# Substitutions in a minibinder against O-succinylbenzoic acid–CoA ligase

The target is O-succinylbenzoic acid–CoA ligase from Enterobacteriaceae, and the sequence used may represent just one domain. Its binding site combines helices and strands rich in tryptophan and leucine with loops bearing polar and charged residues.

Target sequence: MTFNDWPWRHWRQRRGEALALRLNNQPLTWRELCARVDALASGFAAQGVMEGQGVALRAYNQPETLLAWLALLQCGARVLPLNPQLPAVLLQALLPALTMQHQLVLNGDVLPGIYRC

Starting binder, 92 residues: SSEQALFLIKQLAKMILPDEESTKIFNSFLERLRGMSREEAEKEVEKIKSSPEFESLFEDDPDGDSEYWAKFLAKLLGLFVAMKHMGSEFSQ

Predicted structure:
């Protein structure tokens, strides 16, 4: 599912300096959130994520996951959120069955990498 | 998973809705949808979109963008249903 009018761009224009979320004790304004989402989306696109493609988002529930999700939506991706502890045998069956072209793993504090399925 | 879809949707809703009361109302829609099949949830989203409780979420929009927020909040409910059910067909 794609959004035609991204809410973080809407709020950047109207509430740019207001708090959008906290990233591990670091407050992020809407302006700063949009900049991070734009950077992530550009990186995902450079790694081959294209509109309409499926991306399995394998991540714990944390603020960095939200940023990655918004960036994938901005790329036009179909996002499947998954528990990162899902057994490999289930993942191996699930990804092709749901036509997932990529997986994004957020297991650490480092910038996430995109992996082809 | 439905828990991870719920986390993402709830966090975005919390960031954009003006107060805790509005957030509780929106979260009540998510909990209602969470217990439904895909077909039931899609029908329920249409009912929610027409409800006074849904309209209350954007009545006090300070920028006067109620049409925008109605569309976006409705899309957010649909996205929750889509993400929640994306894996369920695999088990069939």

The binder meets the site mainly through its first and fifth helices. All structures and binding outcomes here are computed, not measured. Each mutant is compared with the parent sequence, meaning the best design up to that point.

## F7N+M15Y+M86P+F90L

Would you expect F7N+M15Y+M86P+F90L to loosen this binder's hold on the target?

Yes, the predicted hold loosens greatly. In the parent sequence, binder Met15 rests against target Ala20, Leu21, Trp30 and Leu66. The mutant cannot be placed reliably, so its contacts offer no explanation, though proline at position 86 may disrupt the fifth helix.

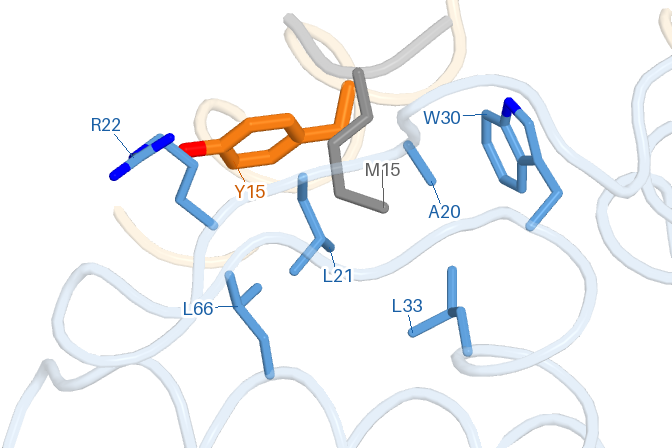
M15Y is shown with the old side chain gray, the new one orange, and target residues including Leu21, Trp30 and Leu66 blue. Here and below, any dashes link polar atoms that lie close in one sampled model; the discussion ignores those that don't recur across predictions.

## F7S+Y68S+L79F+M83Y

Is F7S+Y68S+L79F+M83Y predicted to strengthen or weaken binding?

It is predicted to weaken it sharply. Binder Tyr83 gains a hydrogen bond to the target's Val79 backbone, but Ser68 loses tyrosine's bond to target Asp5, and Phe79 only grazes target Trp69. These losses plausibly outweigh the gain.

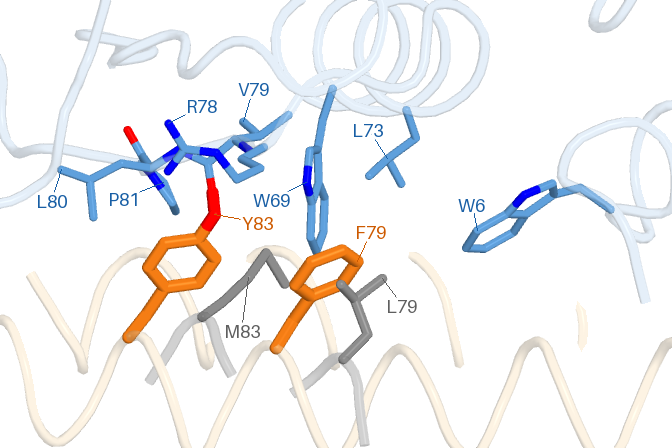
M83Y and L79F are shown with target Trp69, Leu73, Val79 and Pro81.

## D65N+K75M+M83L+M86H

Does D65N+K75M+M83L+M86H make the binder less effective?

Yes, predicted binding is far poorer. Binder Asp65 originally forms a salt bridge with target Arg14, which neutral asparagine cannot replace. Without a dependable model of the mutant complex, the cause remains uncertain.

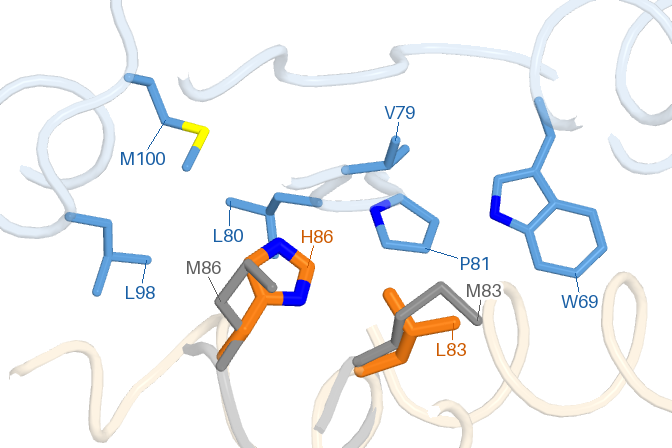
M86H and M83L are overlaid on the parent pose beside target Trp69, Val79, Leu80 and Pro81.

## I9L+M15S+W69F+F90N

Should I expect I9L+M15S+W69F+F90N to leave binding intact, or change it?

Expect a change for the worse. Binder Ser15 trades methionine's nonpolar contacts for a hydrogen bond to the target's Ala20 backbone, and Asn90 lets go of the target helix around Leu94. Binder Leu9 and Phe69 keep their partners, suggesting that the polar substitutions are the costly ones.

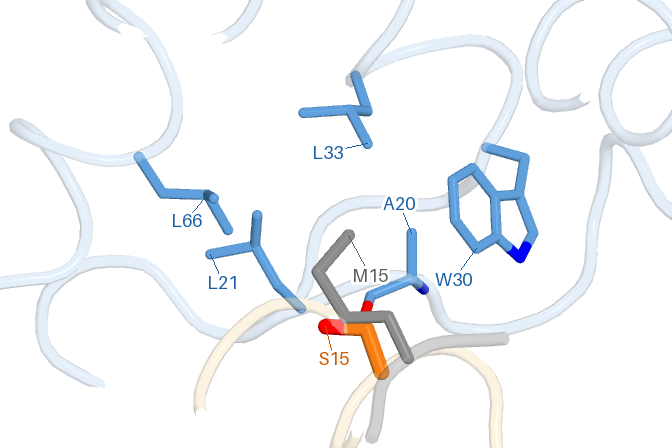
M15S is shown with target Ala20, Leu21, Trp30 and Leu66.

## E3T+Q4F+L8Y+D65Y

What is the verdict on E3T+Q4F+L8Y+D65Y: tighter, looser or the same?

Much looser, by prediction. Binder Phe4 cannot make glutamine's side-chain hydrogen bonds, and Tyr65 gives up the salt bridge to target Arg14. Binder Tyr8 reaches the backbone of target Ala59 and Tyr60, but the whole binder shifts, perhaps to accommodate the larger rings.

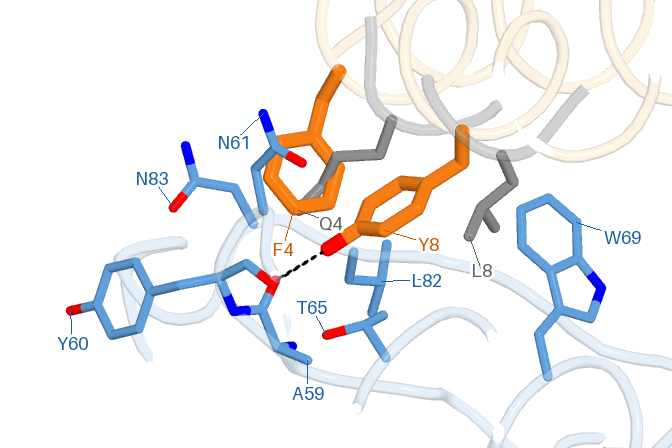
L8Y and Q4F are shown with target Ala59, Tyr60, Trp69 and Asn83.

## F7V+L12I+Y68N+W69M

Would you expect F7V+L12I+Y68N+W69M to loosen the hold?

Yes, the modelled hold is far weaker. Binder Val7 no longer reaches target Gln62, and Asn68 loses the hydrogen bond to target Asp5. Binder Ile12 and Met69 retain the old contacts, so the missing rings at positions 7 and 68 are likelier causes.

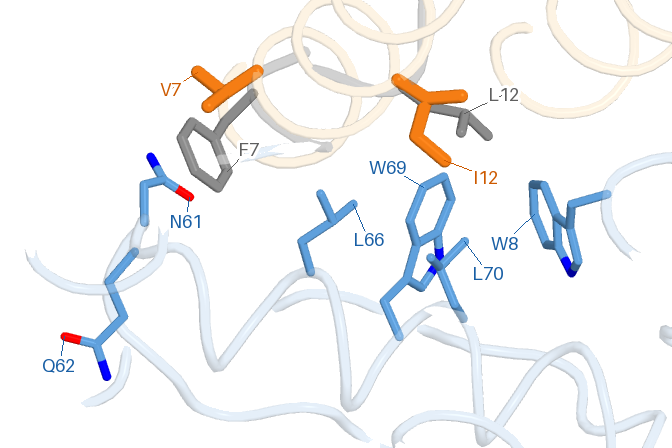
L12I and F7V are shown with target Asn61, Gln62, Trp69 and Leu70.

## Q4M+L12Y+P62I+L79F

Is Q4M+L12Y+P62I+L79F predicted to strengthen or weaken binding?

It is predicted to weaken it. Binder Met4 touches target Ala59 and Pro81 without hydrogen bonding. Target Trp69 loses contact with binder positions 9, 12 and 83 while gaining Leu76, suggesting that the new aromatics disturb the fit around this tryptophan.

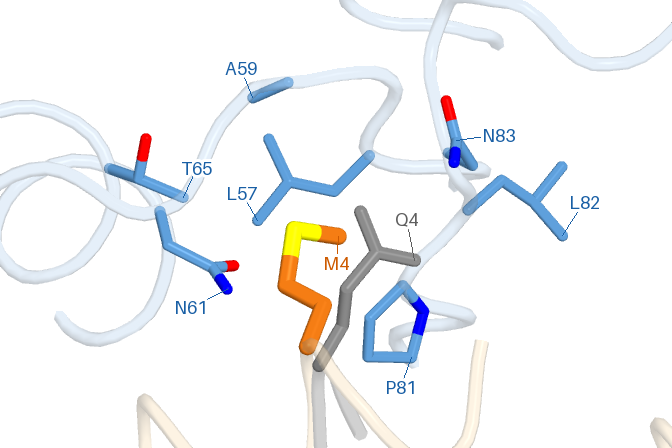
Q4M is shown with target Ala59, Pro81, Leu82 and Asn83.

## K75F+L76V+L79V+M86F

Does K75F+L76V+L79V+M86F make the binder less effective?

Yes, much less effective in the prediction. Neither new valine keeps a lasting contact, whereas binder Leu79 in the parent reaches target Met1, Trp69 and Leu73. Valine may be too short, and it suits helices less well. Binder Phe86 also leaves target Val79 and Leu80 for Leu98.

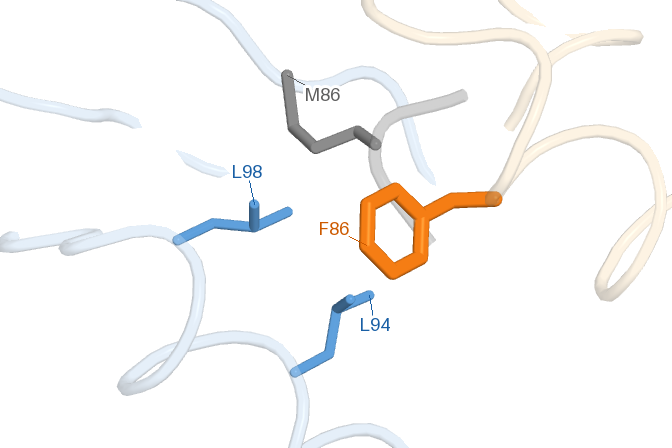
M86F is shown with target Leu94 and Leu98, with the parent binder overlaid on the new pose.

## M15R+Y68F+K75Y+F90M

Should I expect M15R+Y68F+K75Y+F90M to preserve binding, or change it?

Predicted binding changes for the worse. Binder Arg15 bonds to the target's Ala20 backbone but no longer lies against its Leu21 and Leu66. Binder Phe68 stays beside target His10, yet lacks the hydroxyl for bonding to target Asp5. Either loss could contribute.

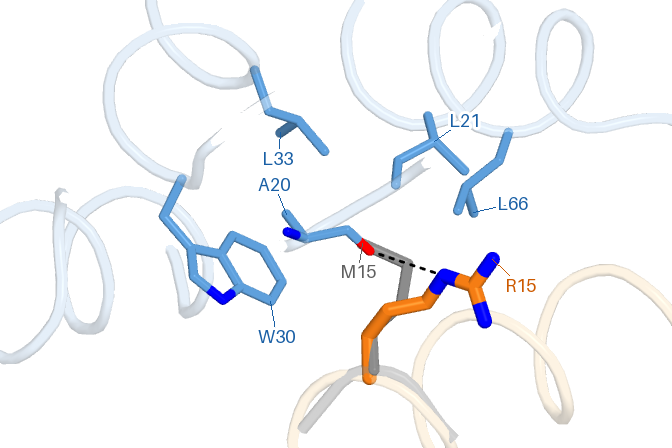
M15R is shown with target Ala20, Leu21, Trp30 and Leu66.

## Q4Y+D63Y+A82W+M86L

Is binding tighter, looser or the same with Q4Y+D63Y+A82W+M86L?

It is computed to be far looser. Binder Tyr63 gains contact with target Arg14 and Arg15, and Trp82 with target Leu80. However, the hydrogen bonds from binder Ser1 to target Pro81 and from binder Asp65 to target His10 disappear. The added bulk may unsettle the existing fit.

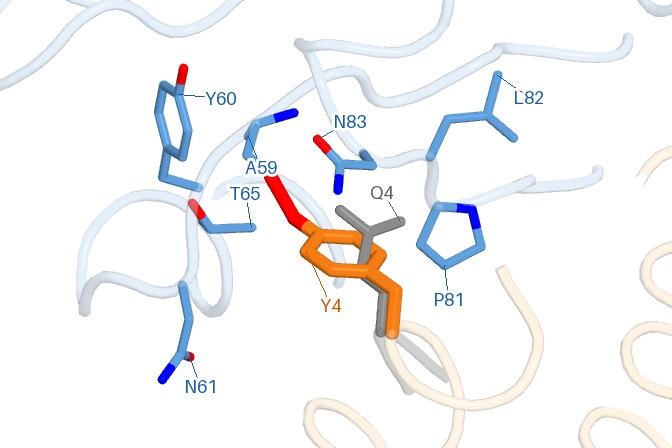
Q4Y is shown with target Ala59, Pro81 and Leu82.

## A5F+D63L+K75M+F90R

Would you expect A5F+D63L+K75M+F90R to loosen the hold?

Yes, the predicted loss is large. Binder Arg90 abandons target Ala93, Leu94 and Ala97, a nonpolar patch probably ill suited to a charge. The binder also shifts, and its Ser1 and Gln4 lose their contacts with target Pro81.

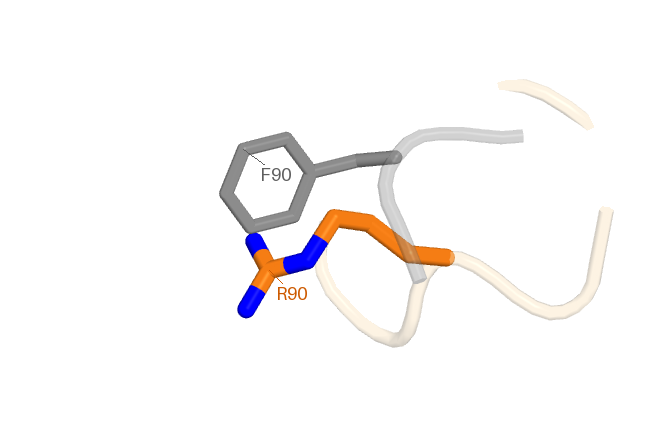
F90R is shown with the parent binder overlaid on the new pose and no target residue near enough to draw.

## L12F+I16A+Y68K+A82L

Is L12F+I16A+Y68K+A82L predicted to strengthen or weaken binding?

It is predicted to weaken it greatly. Binder Phe12 reaches further, to target Trp8 and Leu66, but the small Ala16 loses target Trp30. Neither Lys68 nor Leu82 of the binder settles against the target. Lost packing at positions 16 and 68 is a plausible cause.

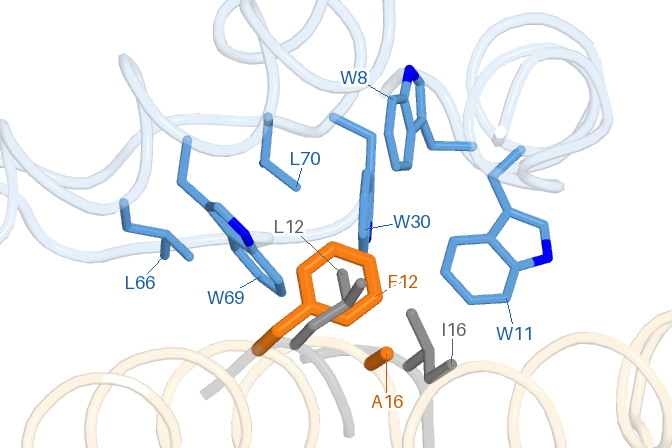
L12F and I16A are shown with target Trp8, Trp11, Trp30 and Trp69.

## S1G+Q4N+D63E+W69M

Does S1G+Q4N+D63E+W69M make the binder less effective?

No, it is predicted to be more effective, and this mutant becomes the parent sequence. Binder Gly1 keeps the backbone hydrogen bond to target Pro81, which needs no side chain. Binder Asn4, still an amide, bonds to target Asn61 and the Asn83 backbone. Binder Glu63 adds a backbone hydrogen bond with target Arg14, while Met69 stays against target Trp11. New polar contacts with packing preserved may explain the gain, but no substitution can be credited alone.

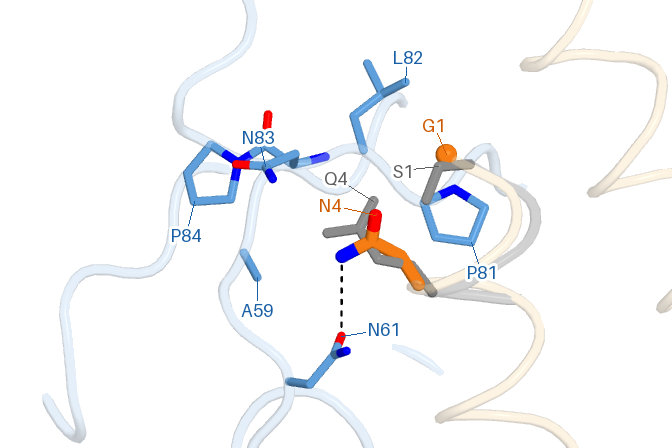
Q4N and S1G are shown with target Asn61, Pro81, Leu82 and Asn83.

## N4Q+E63G+M86R+F90L

Should I expect N4Q+E63G+M86R+F90L to leave binding intact, or change it?

Expect a change for the better, and these substitutions join Gly1 and Met69 in the parent sequence. Binder Arg86 lies along target Arg78 and Leu80 and bonds to the target's Val79 backbone, which may offset the nearby like charge. Binder Leu90 nestles among target Leu82, Leu94 and Leu98. The hydrogen bonds at binder positions 4 and 63 vanish, so they appear dispensable here.

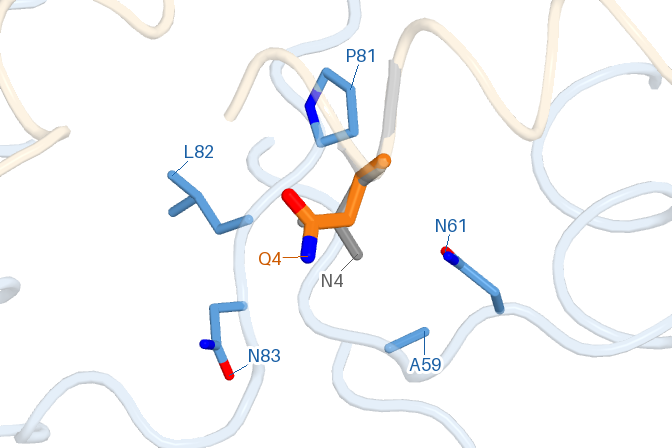
N4Q is shown with target Asn61, Pro81, Leu82 and Asn83.

## I16L+D61E+K75M+R86E

What is the verdict on I16L+D61E+K75M+R86E: tighter, looser or the same?

Looser, by prediction. Binder Leu16 and Glu61 keep their partners, while Met75 moves from target Phe3 to Pro7. Binder Glu86 forms a salt bridge with target Arg78 but forfeits arginine's packing and its bond to the target backbone. Those contacts may matter more than opposite charges.

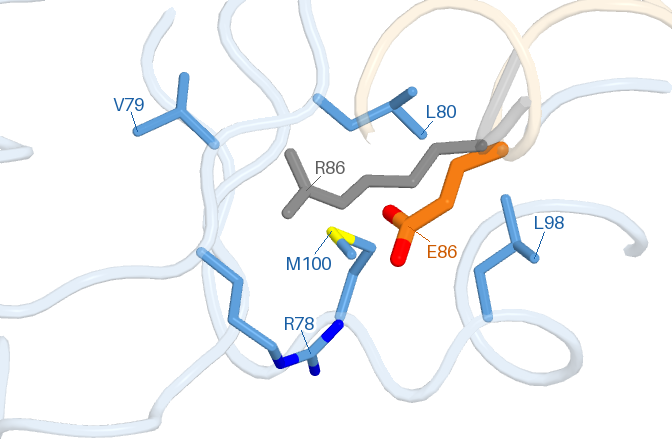
R86E is shown with target Arg78, Val79 and Leu80.

## Q4L+F7V+L8Q+L12F

Would you expect Q4L+F7V+L8Q+L12F to loosen the hold?

Yes, the predicted hold loosens sharply. Binder Gln8 finds hydrogen bonds to target Asn61 and the Leu66 backbone, but its polar group may be costly beside target Trp69. Binder Phe12 leaves that tryptophan, and Gly1 loses its bond to target Pro81.

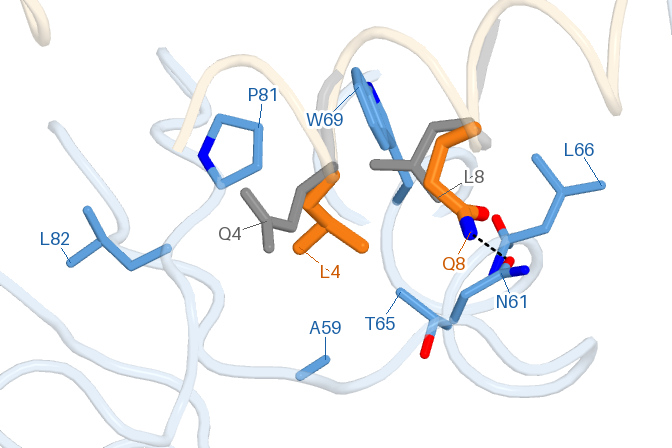
L8Q and Q4L are shown with target Asn61, Leu66, Trp69 and Pro81.

## A5Q+F7W+L12I+R86Q

Is A5Q+F7W+L12I+R86Q predicted to strengthen or weaken binding?

It is predicted to weaken it severely. Binder Trp7 and Ile12 retain the old contacts, but Gln86 merely brushes the target strand from Arg78 to Leu80. Binder Asp65 also loses its bond to target Trp11, so the cost may be spread across the interface.

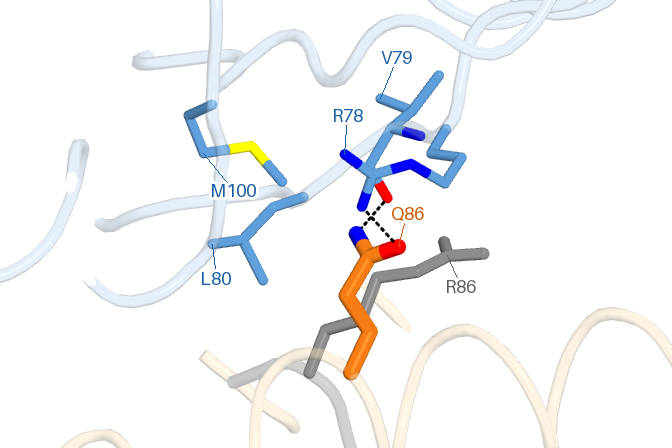
R86Q is shown with target Arg78, Val79 and Leu80.

## S1G+D63G+W69M+M86R+F90L

Which design comes out best?

The N4Q+E63G+M86R+F90L mutant does, with predicted binding far better than at the start. Position 4 has returned to glutamine, leaving S1G+D63G+W69M+M86R+F90L as the net change.

Final sequence: GSEQALFLIKQLAKMILPDEESTKIFNSFLERLRGMSREEAEKEVEKIKSSPEFESLFEDDPGGDSEYMAKFLAKLLGLFVAMKHRGSELSQ

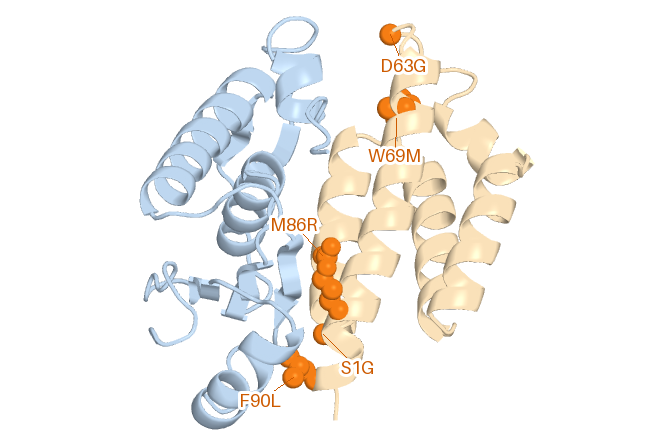
The whole final complex has the target in pale blue, the binder in pale orange, and side chains that differ from the start as orange spheres.

## What does this target want from a binder?

On the binder's first helix, the predictions favor leucines at 8 and 12 against target Trp69, nonpolar Met15 and Ile16 against target Trp30, phenylalanine at 7, and an amide at 4 beside target Pro81.

On the fifth helix, they favor Asp65 facing target Arg14 and Arg15, Tyr68 offering both a ring and a hydrogen bond, and nonpolar Phe72, Leu79 and Met83. Near its end, they favor arginine at 86 along the target strand together with leucine at 90 among the target's leucines.

They disfavor mutants with nonpolar or aromatic residues at binder position 4, aromatics at 8, 12 or 79, polar residues at 8, 15 or 90, or replacements for Asp65 or Tyr68. Because the substitutions come in groups, each preference remains an inference.